Mutations in a minibinder against a bacterial DUF3892 domain-containing protein

Target sequence: MTEIEITGIRKDNGNHENPFEAISHYRWVQHGTDNGGISPRLKVVGWLDDGVKAYVERVRPRAYCYVNTSRNGTRFLQTEADATEQNNLLKLPEV

Starting binder sequence: DPFEELKEAAEKFRKELEKARKGSIDAEDLYFFFLMFMDEAEEALEDSDGGLSPDELEAVFTLAEEAASILEENVPPDRKRYVRRRMERFERFQ

Here is the predicted structure of the unmutated complex.
């Protein structure tokens, strides 16, 4: 199964009620390879729609992402609920 | 220029395809490179200012069809469905 690690975020300069909408790009690395990059949010969302798994691993164990939709219809990645919020995408380094 | 980006994506994908033929990477790695190429191809097709010539359009579809055929023969059944679905979405641009 194709997996990528999300290792960073890039935010736009817009005003957003939902902070996940402020993320314009994700930095990623393809698991087990040296392939990686920074890609626009909707491109990465499309990869998950096409069967790619994405995860965050600021701490172990890794947290997998799913695609969520804001009230405005904006699609974005979010990690599965975790009481500690340790692998929240918003905590990743800004790039 | 979106068409230069597409040409670069096609060249990168063709190199990864060669690695897969030699066994240097597996089919799941190739699938991700295929998705990256397909995304660039769709972006180029959606750009009204940068329309592909008929020859360029045919070359893009030929490469995509070749890649899909190789992937379908080399990936697990559940991934075959993803390859087919991705190609069906892409072919709507014809």
């Amino acid at each position: 199964m194709t997996e990528i690690e999300i290792t960073g975020i890039r935010k736009d300069n817009g005003n957003h009620e939902n902070p996940f909408e402020a993320i314009s790009h994700y930095r990623w690395v393809q698991h087990g390879t040296d392939n990686g990059g920074i890609s626009p949010r909707l491109k990465v969302v499309g990869w998950l729609d096409d069967g790619v798994k994405a995860y965050v691993e600021r701490v172990r164990p890794r947290a997998y992402c799913y695609v969520n939709t804001s009230r405005n219809g904006t699609r974005f990645l979010q990690t599965e609920a975790d009481a500690t919020e340790q692998n929240n995408l918003l905590k990743l380094p800004e790039v | 220029d979106p068409f230069e980006e597409l040409k670069e994506a096609a060249e990168k994908f063709r190199k990864e395809l060669e690695k897969a033929r030699k066994g240097s990477i597996d089919a799941e790695d190739l699938y991700f490179f295929f998705l990256m190429f397909m995304d660039e191809a769709e972006e180029a097709l959606e750009d009204s200012d940068g329309g592909l010539s008929p020859d360029e359009l045919e070359a893009v579809f030929t490469l995509a069809e070749e890649a899909a055929s190789i992937l379908e023969e080399n990936v697990p059944p559940d991934r075959k469905r993803y390859v087919r679905r991705r190609m069906e979405r892409f072919e709507r641009f014809q």

All structures and binding effects here are model predictions, and experiments might show something different.

The first design, Y31->F in binder helix 2, was predicted to destabilize the complex. The tyrosine hydroxyl had hydrogen bonded to the backbone of target D50, whereas phenylalanine could only rest against that residue. Binder R85 and R86 also lost their links to target D49 and D50, suggesting that the hydroxyl helped position this acidic patch.

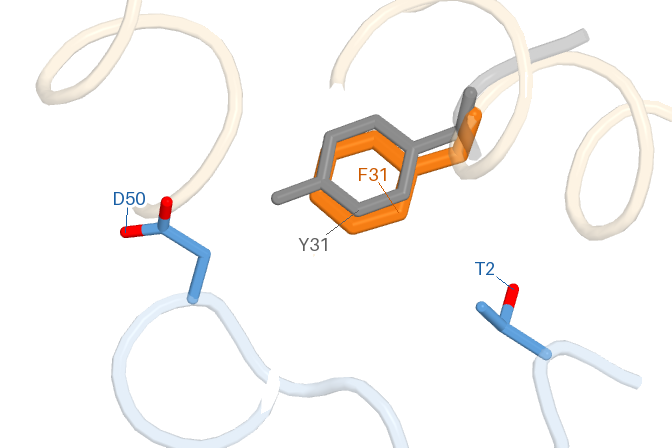
Y31->F beside target T2 and D50, with the old side chain gray, the new one orange and target residues blue. The close-ups each come from a single predicted structure, whose polar contacts are dashed; some don't hold up in repeat predictions, and the text doesn't count them.

R89->F, in helix 4, came out behind in the prediction. The arginine had formed a salt bridge with target D50, while the uncharged ring found no lasting partner. Binder Y82 and R85 also lost contacts with target G51 and D49, so the cost may have extended beyond the bridge itself.

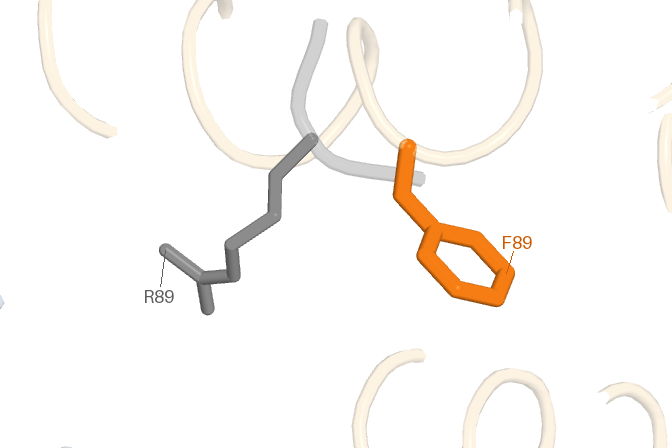
R89->F, with the old binder overlaid on the new pose and no target residue near enough to draw.

R86->D, a turn earlier in that helix, was computed to be strongly unfavorable. R86 had also paired with target D50, and the mutant could not be placed reliably on the target. Replacing that attraction with a negative charge facing an acidic patch probably caused repulsion.

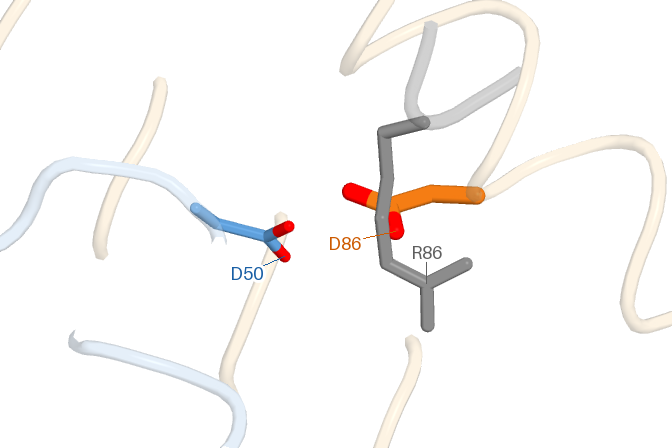
R86->D with target D50.

R79->K, also in helix 4, left the prediction essentially unchanged. The arginine had only grazed target M1, T2, D50 and G51, and lysine, keeping the positive charge, still brushed T2 and G51.

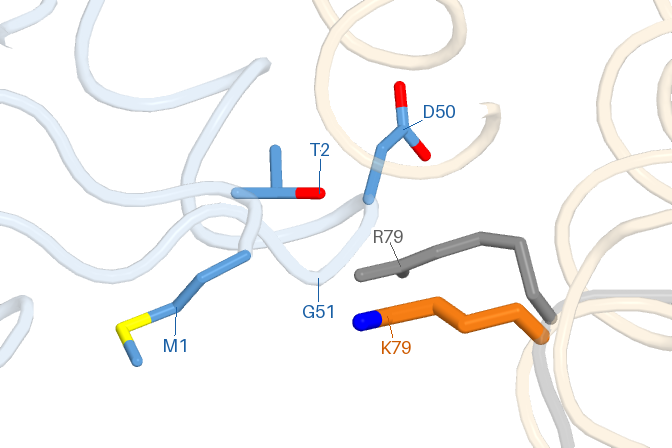
R79->K with target M1, T2, D50 and G51.

D29->S, in helix 2, was computed to be about neutral. The aspartate side chain had hydrogen bonded to Q30 in a target loop. Serine bonded to Q30 through its backbone instead, so the carboxylate appeared dispensable. The starting binder remained the parent sequence.

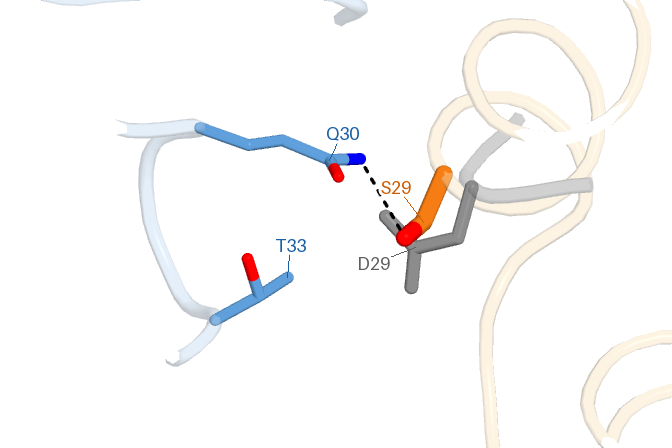
D29->S with target Q30 and T33.

F32->Y was predicted to destabilize the complex severely. From helix 2, the phenylalanine had nestled among target T2, I4, W28, Q30, W47 and V52, and with tyrosine no dependable binding mode emerged. This largely hydrophobic pocket probably had little room for an added hydroxyl, which is also costly to bury without a partner.

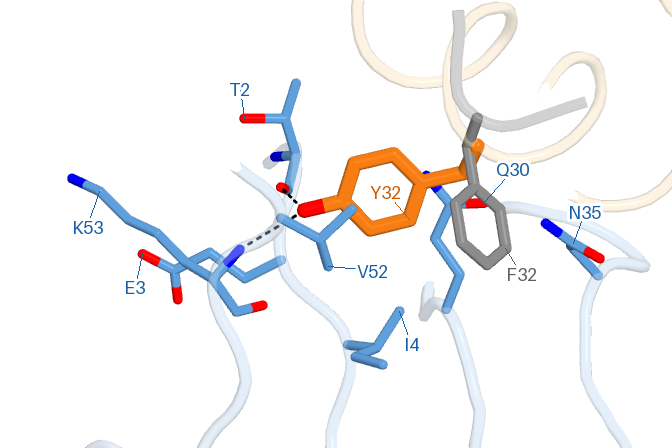
F32->Y with target residues including T2, I4, Q30 and V52.

A design combining L35->D and E40->L in helix 2 with Y82->E and R85->K in helix 4 came out far behind in the prediction. Binder L35 and Y82 had lain against target D50, E40 had paired with target K43, and R85 had bonded to the target D49 backbone. The binding geometry became uncertain. New carboxylates near D50 and a missing salt bridge were plausible causes, but could not be separated.

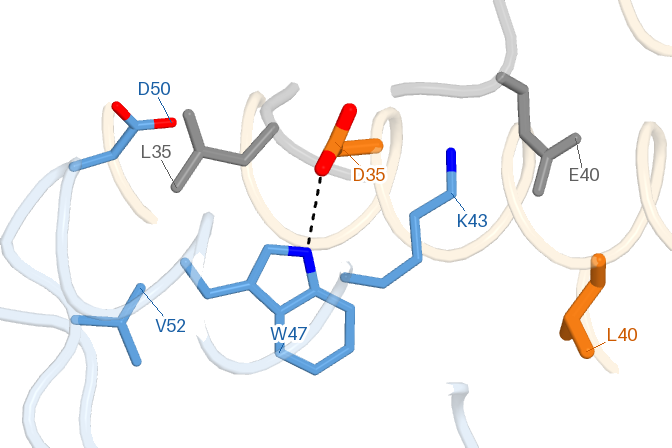
L35->D and E40->L with target K43, W47, D50 and V52.

L35->F on its own was computed to be highly unfavorable. Leucine had fitted against target D50, and the mutant gave no trustworthy arrangement of the two chains. A rigid ring may have been harder to accommodate there.

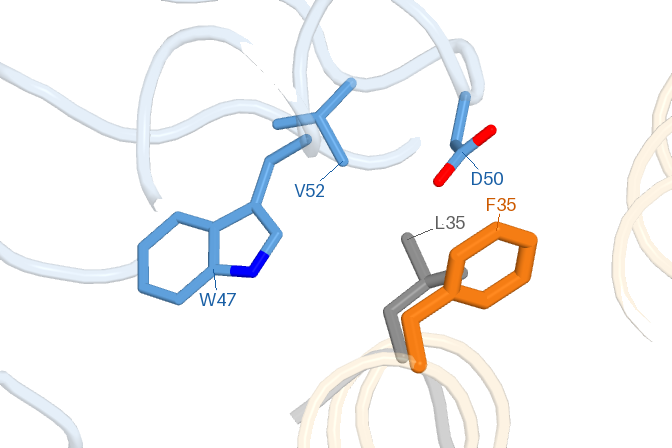
L35->F overlaid on the earlier pose, with target W47, D50 and V52.

Together, F32->V, L35->F, E40->K and E43->D, all in helix 2, were predicted to destabilize the complex greatly. Here F35 did find a place, against target W47 and D50, but V32 no longer reached target T2 or W47. Binder D43 kept the salt bridge to target K43, whereas K40, now carrying the same charge as that lysine, lost it. The bridge from binder R86 to target D50 also disappeared. No single mutation could be assigned the blame.

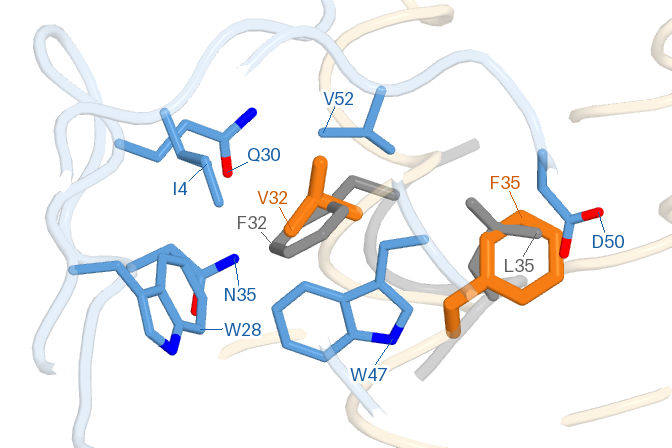
F32->V and L35->F with target residues including I4, W28, W47 and D50.

F32->L was predicted to stabilize the complex, and this design became the parent sequence. Leucine kept the ring's contacts with target W28, Q30 and W47 while giving up T2, I4 and V52. Meanwhile binder Y31 reached target V52, and binder D29 settled against target T33 and bonded to Q30 through its backbone. A smaller side chain that was still hydrophobic and long enough to reach W47 may have let helix 2 seat better.

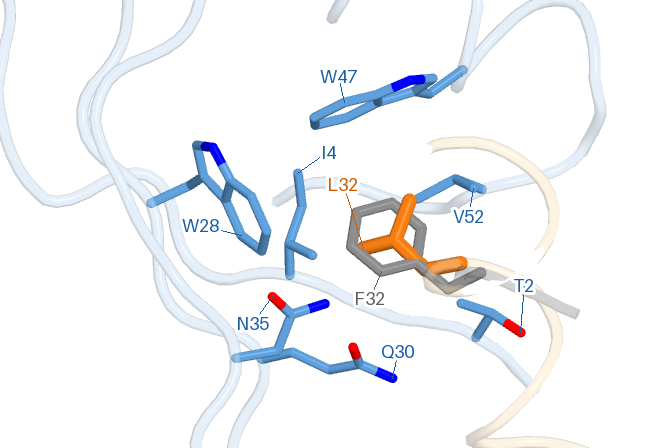
F32->L with target residues including W28, Q30, W47 and V52.

D78->Y, in helix 4, made no real difference to the prediction. Neither side chain engaged the target consistently, so exchanging a charge for a ring had little to act on.

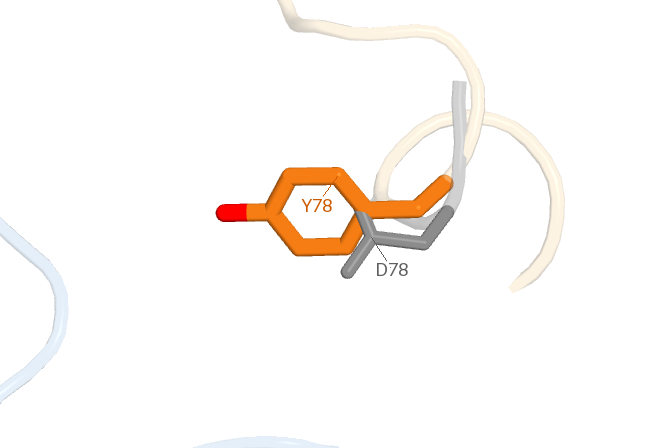
D78->Y, with no target residue near enough to draw.

L32->R came out far behind in the prediction. Leucine had sat against target W28, Q30 and W47, and with arginine the binder's placement was unreliable. A long, charged side chain was probably a poor match for this mostly nonpolar pocket.

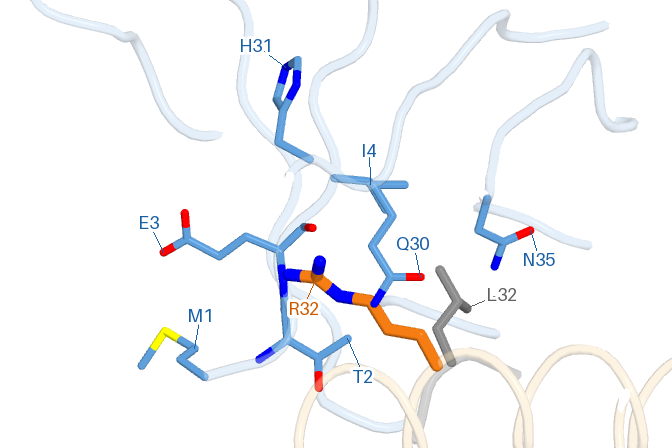
L32->R overlaid on the earlier pose, with target residues including T2, I4, Q30 and N35.

Combining E28->L, L32->I and L35->Y in helix 2 with R89->W in helix 4 was computed to be very unfavorable. In the parent sequence, E28 had met target M1 and T2, both leucines had touched target W47, and R89 had paired with target D50. No convincing complex was obtained. The ring at position 35 echoed the earlier phenylalanine, although any of these mutations could have contributed.

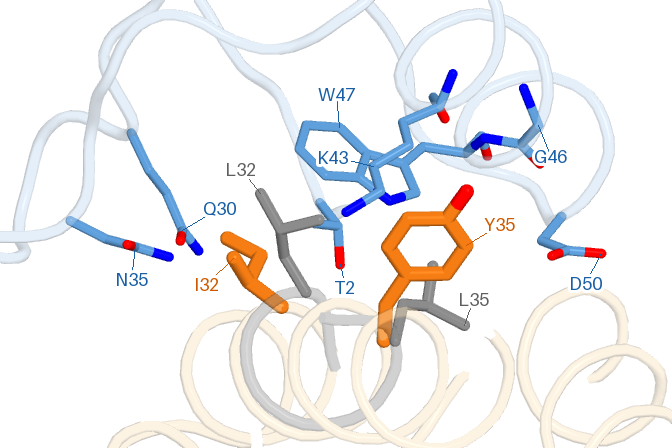
L32->I and L35->Y overlaid on the earlier pose, with target residues including Q30, W47 and D50.

F33->M, D39->M and E40->K in helix 2, together with R89->L, were predicted to destabilize the complex sharply. Binder F33 had covered target T33 and N35, D39 had hydrogen bonded to target W47, and E40 and R89 had paired with target K43 and D50. The mutant's position could not be established. Losing these polar partners while putting a lysine near K43 was a likely cause, though the individual effects were unresolved.

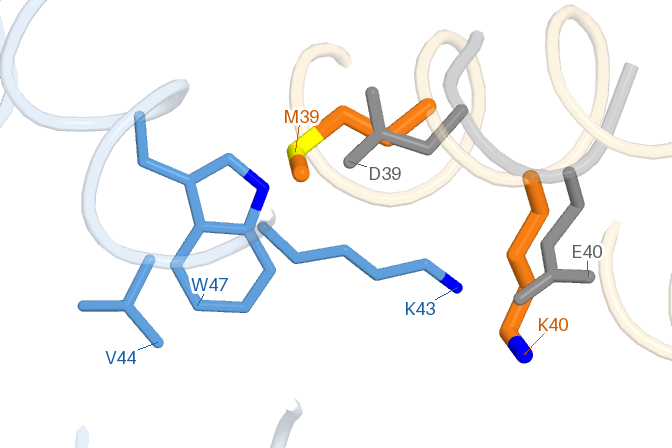
D39->M and E40->K overlaid on the earlier pose, with target K43, V44 and W47.

E28->N, in helix 2, scarcely moved the prediction. The shorter asparagine lost the glutamate's contact with target M1 but retained the backbone hydrogen bond to target T2, which needs no particular side chain.

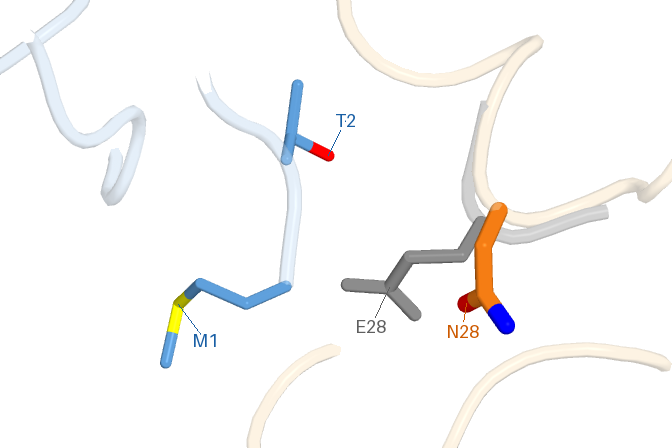
E28->N with target M1 and T2.

D29->E came out level with the parent sequence in the prediction. Glutamate kept both the backbone bond to target Q30 and the contact with target T33, and its extra length brought no new partner. The F32->L design remained the parent sequence.

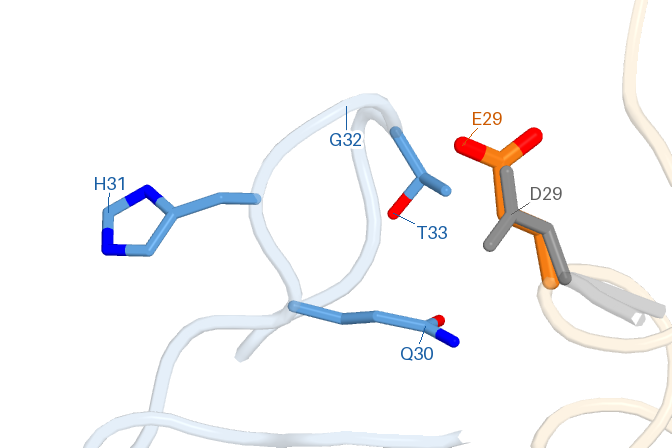
D29->E with target Q30, H31, G32 and T33.

D29->Q and M36->Q in helix 2, with R79->K and R81->A in helix 4, came out ahead in the prediction and were kept. Q29 preserved the aspartate's contacts and added a hydrogen bond to the backbone of target G32. Q36 lay against target W28 and W47, as methionine had, and also bonded to target N35. K79 gave up a bond that R79 had made to the target G51 backbone in the parent sequence, and position 81 stayed clear of the target. Binder E28 gained bonds to target T2, while R89 lost its bridge to target D50. The glutamine amides, able both to donate and to accept hydrogen bonds, plausibly explained the gain, but neither was tested alone.

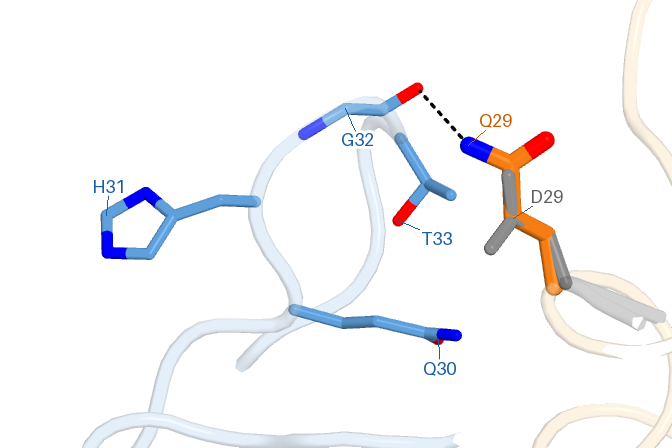
D29->Q with target Q30, H31, G32 and T33.

That design was the best overall. It carried D29->Q, F32->L, M36->Q, R79->K and R81->A, and came out far ahead of the starting binder in the prediction, with a confidently modelled interface.

Final binder sequence: DPFEELKEAAEKFRKELEKARKGSIDAEQLYLFFLQFMDEAEEALEDSDGGLSPDELEAVFTLAEEAASILEENVPPDKKAYVRRRMERFERFQ

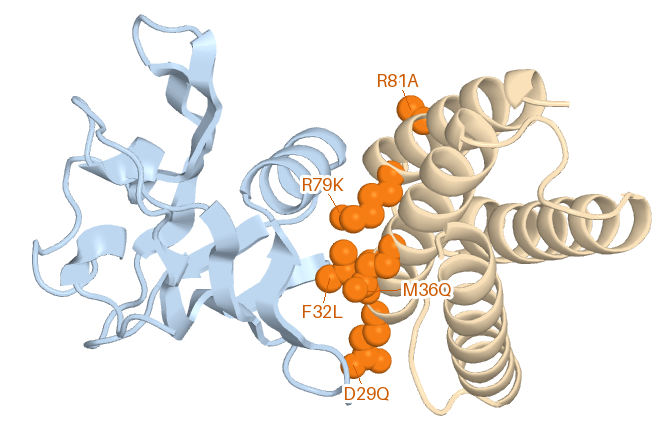
The final complex, with the target pale blue, the binder pale orange and side chains that differ from the start as orange spheres.

Overall, the predictions favored an interface carried by binder helix 2, with medium-sized hydrophobic side chains at its center. Leucine suited position 32, against target W28 and W47, and position 35, against W47 and D50. Tyrosine or arginine at 32 and aromatic rings at 35 were best avoided. Beside this core, the best design used F33 and glutamines at 29 and 36 to engage the target loop from Q30 to N35, and D39 to bond to target W47.

At the edges, the predictions favored complementary polar groups. Target D50 called for the hydroxyl of binder Y31 and a positive charge at 86, where aspartate was very costly. R89 was preferable to phenylalanine, even though its salt bridge did not persist. Target K43 was matched by acidic side chains at binder 40 and 43, and every design that removed the acid at 40 fared poorly, albeit always alongside other mutations. Binder positions 28, 29, 78 and 79 tolerated the single substitutions tried.